User: The target is a YCII-related domain-containing protein from Actinomycetes: MLVVELVFAPAPERLAARPAHRAALAGLHAEGQLFAAGPWADDQGALLVFVVGRERLEEILEEDPYYRRTPGVEVRSVREWSPVVGFGPRRRVSGAGC

The starting binder is a nanobody: EVQLVESGGGLVQPGGSLRLSCAASGFTISSASMAWFRQAPGKEREFVAESTRRGRTFYGASVVGRFTMSRDDSKNTVYLQMNSLRAEDTAVYYCAAFIFGSPTGRFRYWGQGTLVTVSS

Modelled complex:
């Protein structure tokens, strides 16, 4: 899985861009490409967990202006994550969205 | 060693044109998204243009229709053609690179900048 961490700075443009960005995330989640995404509790950044390869992730990060072309948003890191629990063949439906 | 060297900045009158160049070394620009940013005194850095590894080009709202970004792979160089220049385009212009597969996901490499002054 590929994990993206965002860092936020104060900018009205970020809040203005957020509805379109969240709509794009909902589409990716419905298509099985995004596992989960959300801001930290302090709203100083966000975490996104993608179920795609690096080529597809590059396409996603290019097409959505939120990541690289929106004031107040910076991609801090893109890291490969290999969970040892929660993503096995025996995974059960959970309340991850609740 | 990755290096980005901007050139072509200078003094130009309003309505004039300049072409900025950014020569890259230590990597092939075909493996990278290349971008221009600018910073005016007392302001935050502003996105100007991006030419992606995949052939897409994006522009900031303040420059769309006036600026054109291009690549020359044979010279490992990107360009910013700036037309219809205005006083508000006065800034230091920075070339930046994001190399595909980088663990940061952001423009990691930056040039030292070239000054553009638009003044009568």
């Amino acid at each position: 899985m590929l994990v993206v961490e965002l860092v936020f700075a104060p900018a009205p443009e970020r809040l203005a861009a957020r509805p379109a960005h969240r709509a794009a995330l909902a589409g990716l989640h419905a298509e099985g490409q995004l596992f989960a995404a959300g801001p930290w509790a302090d709203d100083q950044g966000a975490l996104l967990v993608f179920v795609v390869g690096r080529e597809r992730l590059e396409e996603i990060l290019e097409e959505d202006p939120y990541y690289r072309r929106t004031p107040g948003v910076e991609v801090r890191s893109v890291r490969e994550w290999s969970p040892v629990v929660g993503f096995g063949p025996r995974r059960r439906v959970s309340g991850a969205g609740c | 060693e990755v290096q980005l060297v901007e050139s072509g900045g200078g003094l130009v009158q309003p309505g004039g044109s300049l072409r900025l160049s950014c020569a890259a070394s230590g990597f092939t620009i075909s493996s990278a998204s290349m971008a221009w940013f600018r910073q005016a005194p007392g302001k935050e850095r502003e996105f100007v243009a991006e030419s992606t590894r995949r052939g897409r080009t994006f522009y900031g709202a303040s420059v769309v229709g006036r600026f054109t970004m291009s690549r020359d792979d044979s010279k490992n160089t990107v360009y910013l053609q700036m037309n219809s220049l205005r006083a508000e385009d006065t800034a230091v212009y920075y070339c930046a690179a994001f190399i595909f597969g980088s663990p940061t996901g952001r423009f990691r490499y930056w040039g030292q900048g070239t000054l553009v002054t638009v003044s009568s």

How does it sit on the target?

Reply: All structures and binding outcomes here are computational estimates, and none has been measured. Numbering is sequential along each chain.

The binder's CDR2 faces an acidic helical surface, where its R53 pairs with target E55 and E58, its R54 with E59, and its R56 with E63. Binder F47, E50 and F58 gather around R69 in a target loop. From CDR3, F98 and G105 meet target R68, F100 rests on target R54, E55 and E58, and P103, T104 and R106 reach the strand spanning E74 to V78.

Substitutions are always in the binder, and each trial is compared with the parent sequence, the best design so far.

User: In CDR3, F100 lies on target R54, E55 and E58, and G105 makes a backbone hydrogen bond to target R68. Does F100S+G105T raise, lower or preserve binding?

Reply: It lowers predicted binding. No reliable pose emerges. Losing the ring or crowding the glycine's position could each be responsible.

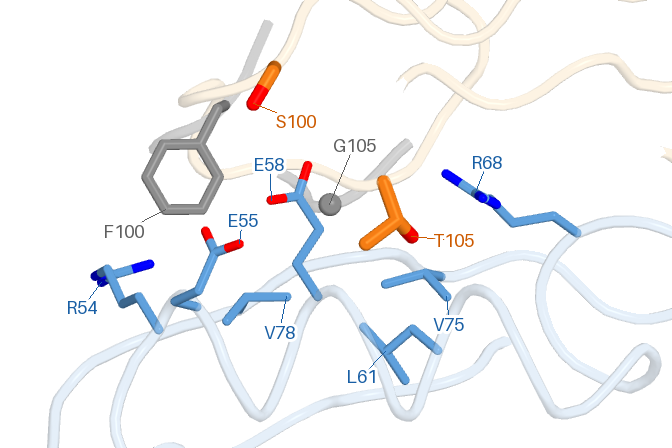
F100S+G105T near target R54, E55, E58 and R68, with old side chains gray, new ones orange and target residues blue. Only one of the repeated predictions is pictured each time, with dashes for its possible hydrogen bonds; the text goes by what most predictions agree on, which may be fewer bonds.

User: In CDR2, R53 pairs with target E55 and E58, R56 pairs with E63, and F58 touches E62 and R69. Does R53L+R56K+F58Y disrupt association?

Reply: No, predicted association improves, and this becomes the parent sequence. L53 has no lasting contact, K56 only grazes target E62 and E63, and Y58 rests on R69. Binder F100 also loses target E55. These thinner contacts don't explain the gain, and this trial alone cannot credit any one substitution.

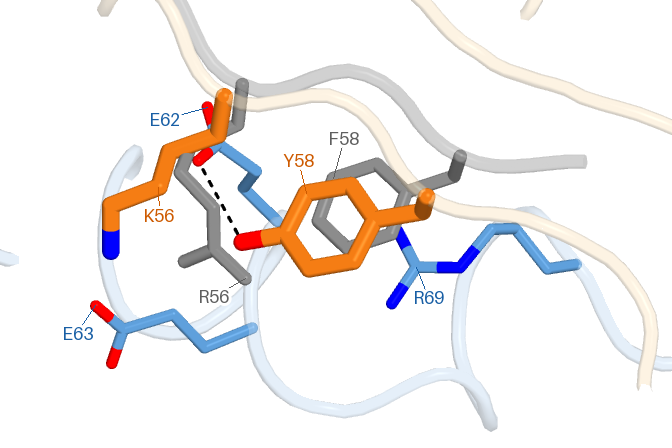
R56K and F58Y with target E62, E63 and R69.

User: Y58 now rests on target R69. Does reverting it with Y58F reduce binding?

Reply: Yes, predicted binding falls. F58 touches target E62 as well as R69, and binder K56 pairs with E63, while binder R54 stops packing on E62. The tyrosine hydroxyl evidently helps, perhaps by suiting these charged surroundings, though no specific hydrogen bond appears.

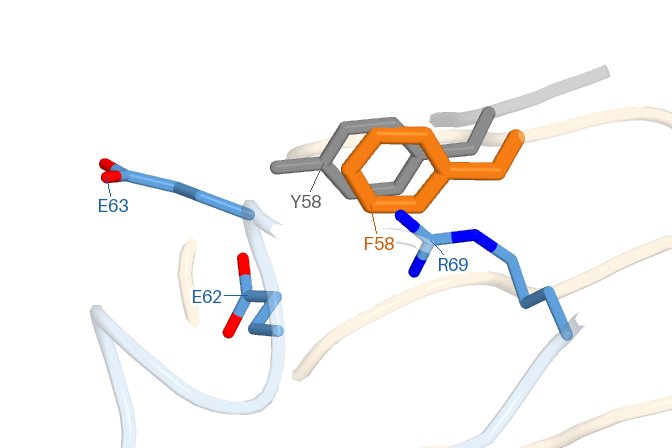
Y58F with target E62, E63 and R69.

User: T104 in CDR3 brushes the target strand from V75 to V78. Does T104V cost us any binding?

Reply: No, predicted binding holds about level, and the parent sequence stays. V104 makes no consistent contact, so the threonine hydroxyl probably contributes little.

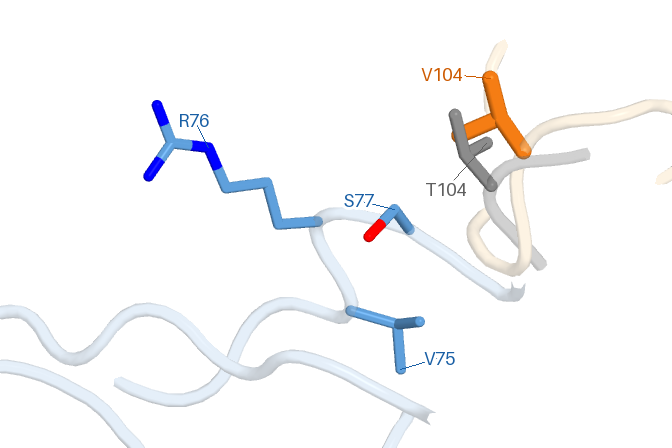
T104V with target V75, R76 and S77.

User: Consider F98N, at a CDR3 residue that leans on target R68. Does it raise, lower or preserve binding?

Reply: It lowers binding in the prediction, leaving no dependable pose. A polar amide may be a poor replacement for a nonpolar surface against the arginine's long side chain.

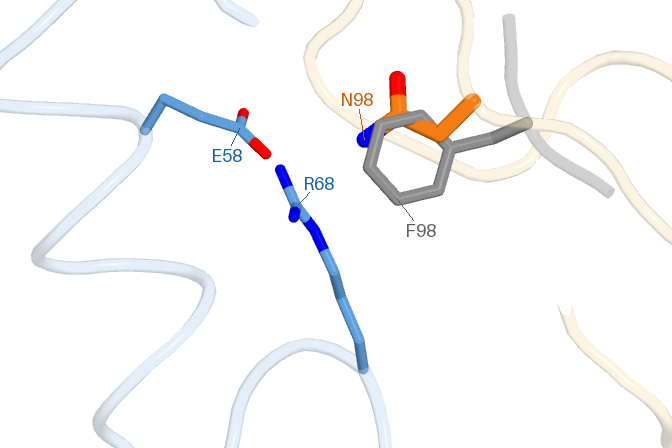
F98N with target E58 and R68.

User: Binder R54 in CDR2 touches target E59 and pairs with E62 and E63, F98 meets R68, and G105 grazes R68 and V75. Does R54I+F98Y+G105R disrupt association?

Reply: Yes, predicted association is severely disrupted, and the binder cannot be placed with confidence. Removing a positive charge from the acidic helix and replacing glycine with a bulky cation near target R68 are both plausible causes.

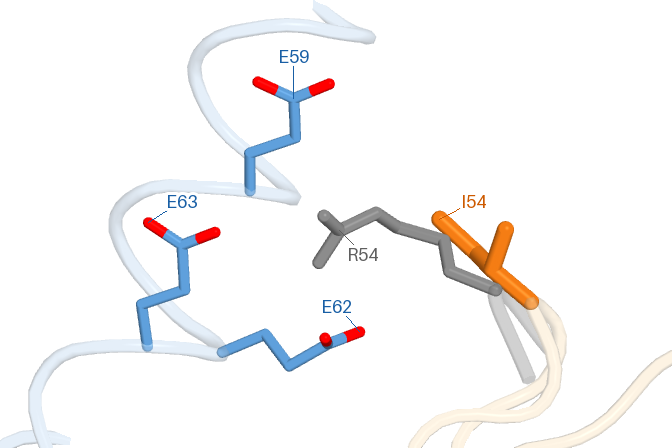
R54I with target E59, E62 and E63, the variant overlaid on the earlier design's pose.

User: Binder R54 lies among those same glutamates, and Y58 against target R69. Does R54N+Y58F reduce binding?

Reply: Yes, predicted binding drops sharply, with no reliable pose. Y58F alone does less harm to this parent sequence, so R54N appears to add damage, probably because neutral asparagine lacks arginine's charge and reach.

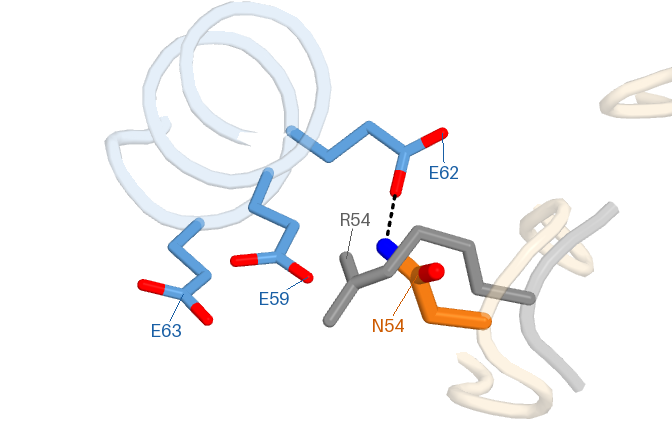
R54N with target E59, E62 and E63.

User: F98 sits against target R68. Does F98V cost us any binding?

Reply: No, it brings a large predicted gain and becomes the parent sequence. V98 keeps the R68 contact. Binder S33 gains a hydrogen bond to target E62, K56 pairs with E63, and F100 reaches target R54, although binder R54 stops packing on E62. A compact nonpolar side chain may let the loops settle better, which would also fit the loss with polar asparagine.

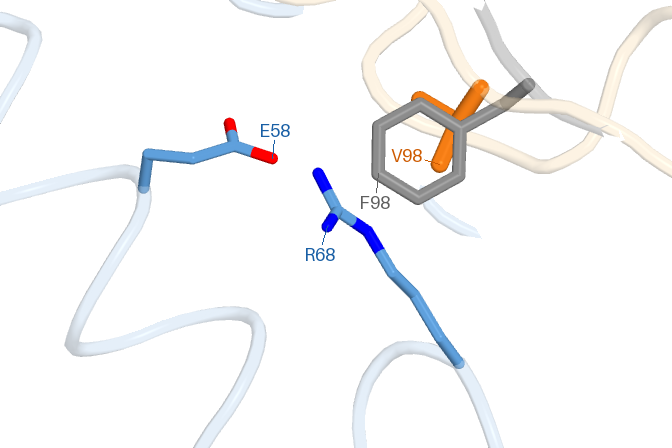
F98V with target E58 and R68.

User: Consider F100Y, where the ring covers target R54, E55 and E58. Does it raise, lower or preserve binding?

Reply: It lowers predicted binding greatly. Y100 keeps target E55 and E58 but loses R54, and binder R106 loses its hydrogen bond to the backbone of target R76. The hydroxyl may fit poorly here and displace CDR3.

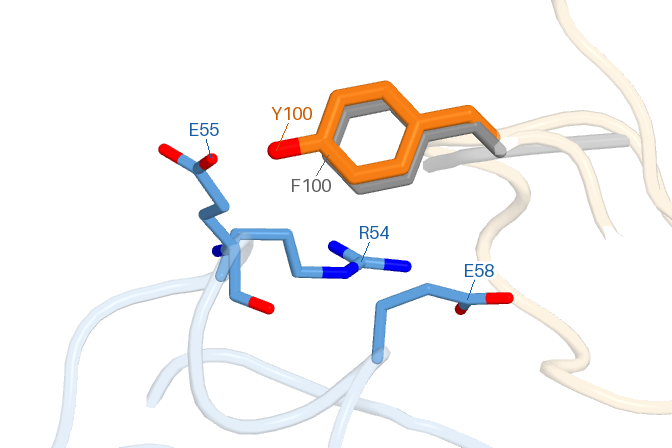
F100Y with target R54, E55 and E58.

User: L53 just brushes target E62, and R108 in CDR3 has no regular contact. Does L53R+R108T disrupt association?

Reply: No, association is predicted to improve, and both substitutions enter the parent sequence. The restored R53 forms a salt bridge with target E55, T108 stays clear of the target, and binder G101 loses a backbone hydrogen bond to target R54. The salt bridge is a plausible reason, but an indirect effect of T108 cannot be excluded.

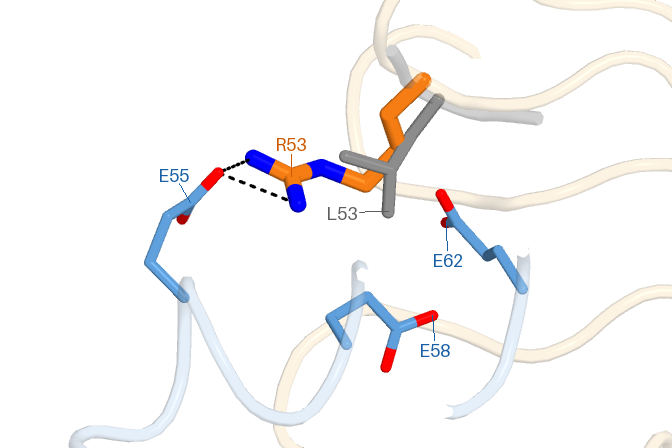
L53R with target E55, E58 and E62.

User: Binder R54 now pairs with target E59, F100 covers its helical patch, and T104 skims the strand. Does R54Y+F100T+T104H reduce binding?

Reply: Yes, predicted binding falls steeply. Y54 touches target E59 and E62 without a salt bridge, T100 loses steady contact, and H104 still only skims the strand. Binder S33 loses its bond to target E62, while binder E50 comes close to that like charge. The lost arginine and ring are both suspects.

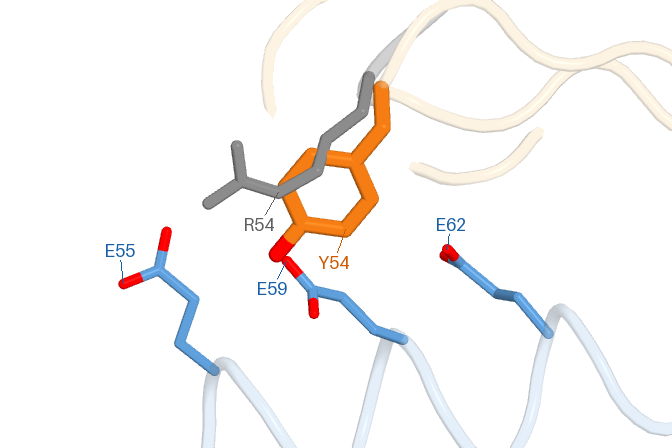
R54Y with target E55, E59 and E62.

User: Y58 meets target R69. R106 in CDR3 pairs with target E74 and hydrogen bonds to the backbone of V75 and R76. Does Y58H+R106E cost us any binding?

Reply: Yes, the predicted loss is large. H58 still meets target R69, and E106 keeps the V75 bond but loses the salt bridge and the R76 bond. Placing a negative charge against target E74 is a likely cause, though histidine may contribute.

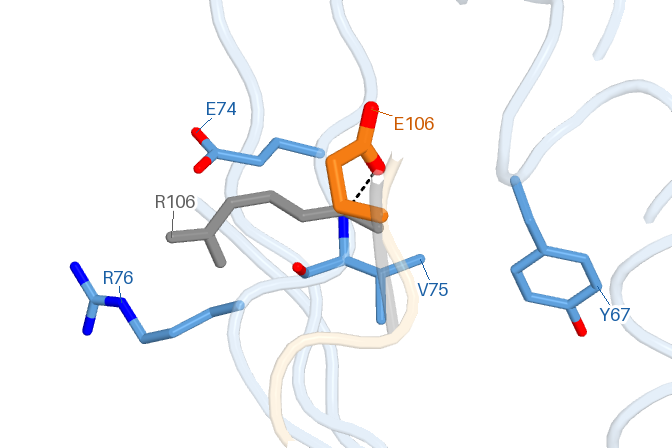
R106E with target E74, V75 and R76.

User: Consider Y58D+F107I, where Y58 rests on target R69 and F107, in CDR3, on R68. Does it raise, lower or preserve binding?

Reply: It lowers predicted binding markedly, and the pose shifts. D58 pairs with target R69, binder E50 gains R68, and binder R53 trades target E55 for E58. But I107 has no stable contact, binder S33 loses target E62, and F100 loses target R54. The new salt bridges apparently cannot make up for the two missing rings.

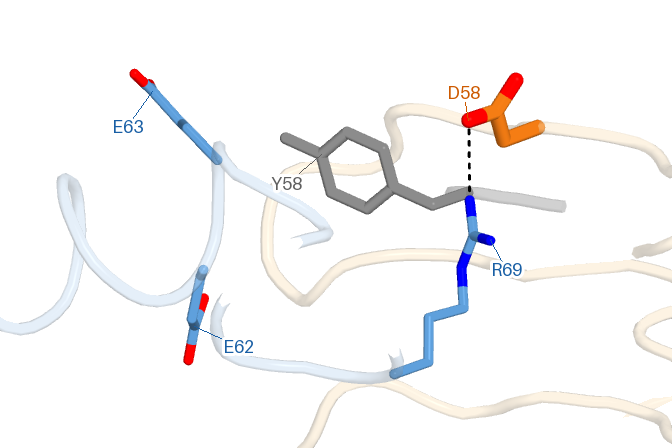
Y58D with target E62, E63 and R69.

User: S33 in CDR1 hydrogen bonds to target E62, R53 pairs with E55, and K56 with E63. Does S33K+R53T+K56G disrupt association?

Reply: Yes, badly, according to the prediction, and no trustworthy pose remains. CDR2 loses positive charges facing the acidic helix, and lysine may be too long for the serine's place. Their effects cannot be separated.

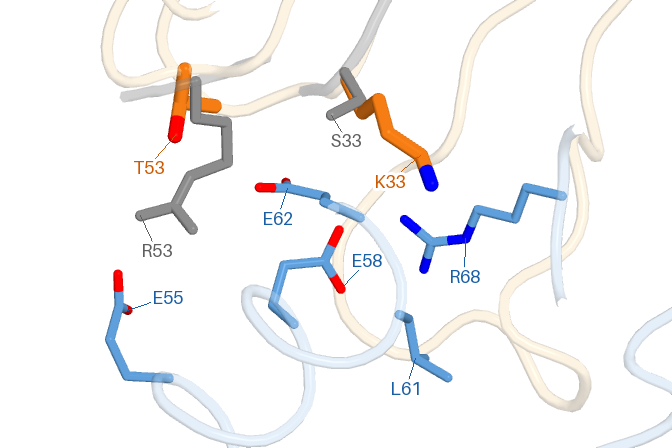
S33K and R53T with target E55, E58 and E62, the variant overlaid on the earlier design's pose.

User: Y58 lies against target R69. Does Y58W reduce binding?

Reply: Yes, predicted binding declines, even though W58 touches target E63 as well as R69. Together with the phenylalanine result, this suggests that tyrosine's size and hydroxyl suit the site better than extra ring surface.

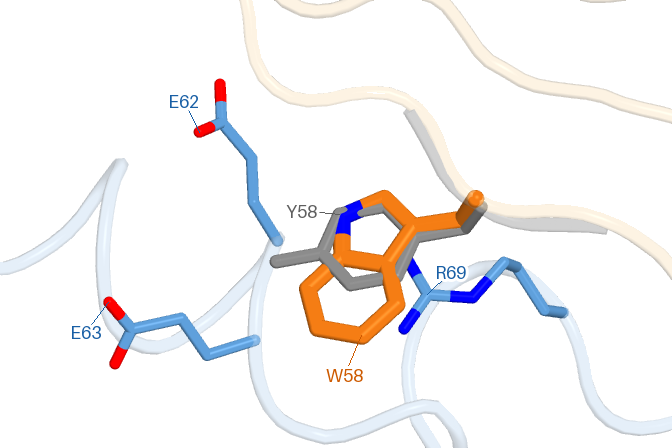
Y58W with target E62, E63 and R69.

User: K56 pairs with target E63, Y58 touches R69, and V98 touches R68. Does K56G+Y58F+V98G cost us any binding?

Reply: Yes, a great deal in the prediction, and the pose is uncertain. Y58F is already unfavorable in an earlier parent sequence, and the glycines may add to that by removing contacts and loosening the loops.

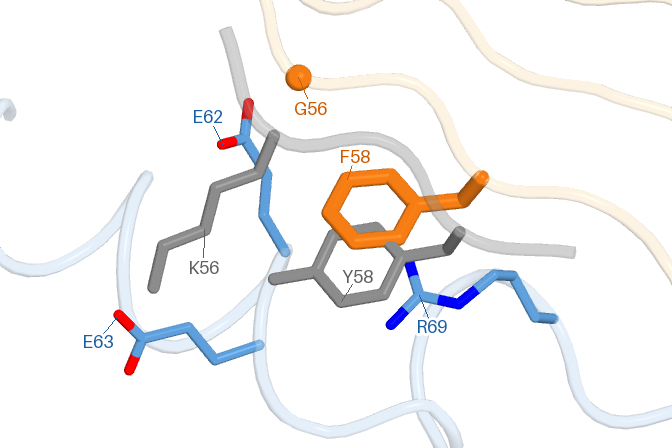
K56G and Y58F with target E62, E63 and R69.

User: Consider K56N alone, at the lysine paired with target E63. Does it raise, lower or preserve binding?

Reply: It roughly preserves predicted binding, and the parent sequence keeps K56. N56 has no persistent contact, so that salt bridge appears dispensable, perhaps because water competes for both charges.

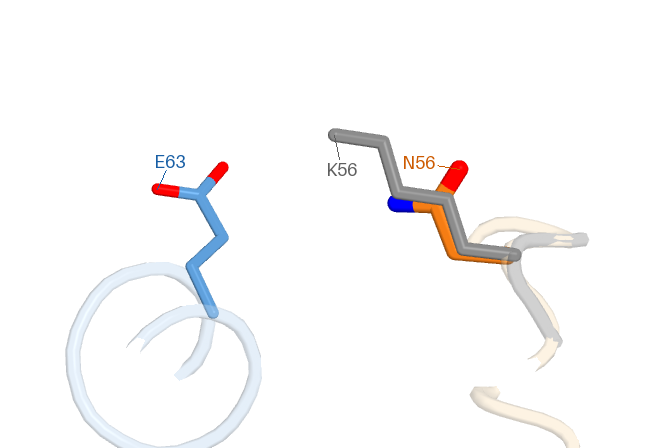
K56N with target E63.

User: S33 bonds to target E62, and G101 in CDR3 lightly touches target R54. Does S33T+G101S disrupt association?

Reply: Yes, predicted association suffers heavily. T33 keeps the hydrogen bond, while S101 has no steady contact. So small a change in contacts doesn't explain the loss; crowding or an altered loop shape is possible.

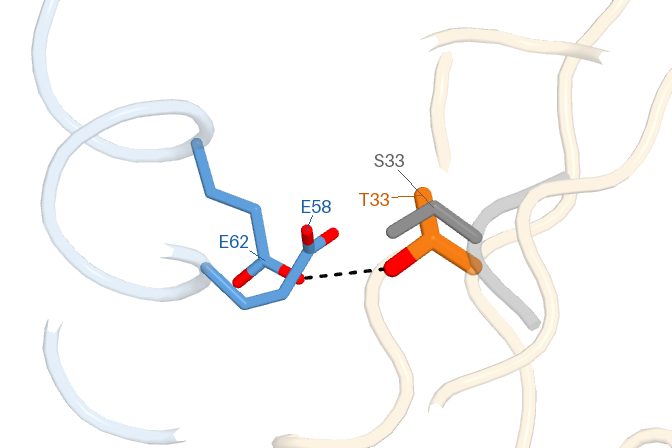
S33T with target E58 and E62.

User: E50 in CDR2 pairs with target R69, and the G105 backbone bonds to R68. Does E50I+G105S reduce binding?

Reply: Yes, predicted binding falls sharply, with no credible pose. Isoleucine cannot balance the charge of target R69, and serine may restrict a backbone shape that glycine allows. Either could be responsible.

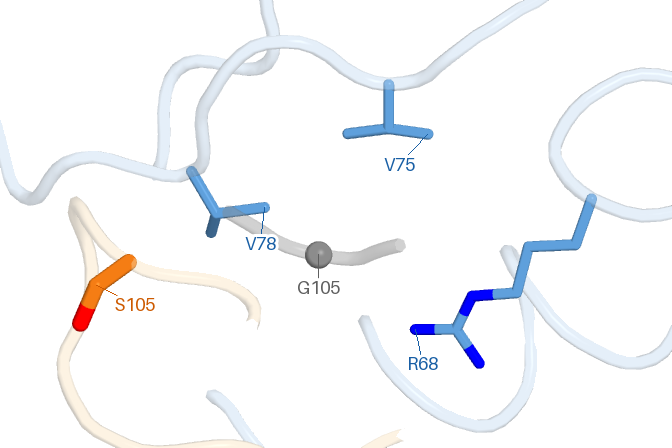
G105S with target R68, V75 and V78, the variant overlaid on the earlier design's pose.

User: Which design comes out best overall?

Reply: The one carrying R56K+F58Y+F98V+R108T, with position 53 back to arginine: EVQLVESGGGLVQPGGSLRLSCAASGFTISSASMAWFRQAPGKEREFVAESTRRGKTYYGASVVGRFTMSRDDSKNTVYLQMNSLRAEDTAVYYCAAVIFGSPTGRFTYWGQGTLVTVSS

Its predicted binding is far better than the starting design's, and its modelled interface is moderately confident.

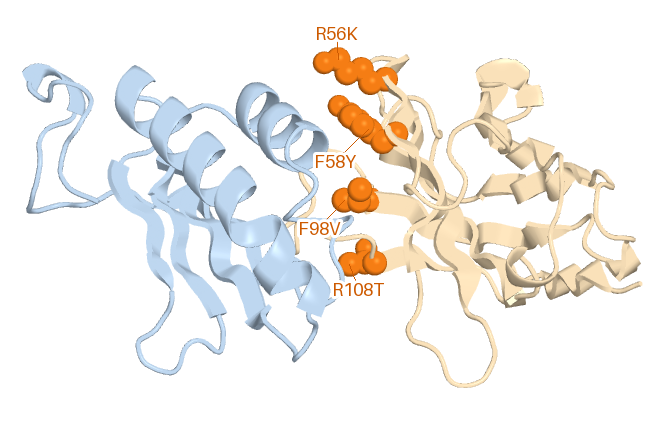
The whole final complex, with the target pale blue, the binder pale orange and side chains that differ from the start as orange spheres.

User: What does this target want from a binder?

Reply: The predictions favor closely fitted side chains at three CDR positions: compact, nonpolar valine at 98 against target R68, tyrosine at 58 against R69, and phenylalanine at 100 on target R54, E55 and E58. Single substitutions support these choices, and argue against asparagine or phenylalanine at 98, phenylalanine or tryptophan at 58, and tyrosine at 100.

They also favor complementary charges: binder R53 and R54 toward target E55 and E59, binder E50 toward R69, and binder R106 toward E74. Binder S33, G101, G105 and F107 look worth keeping too. This evidence is less direct, since these positions change only alongside others, and an improved design can lack R53. Positions 56 and 104 are more forgiving, accepting asparagine and valine respectively.

The predictions argue against removing the charge at binder 54 or reversing it at 106, enlarging the CDR3 glycines, and assuming that an extra contact or salt bridge makes a better design.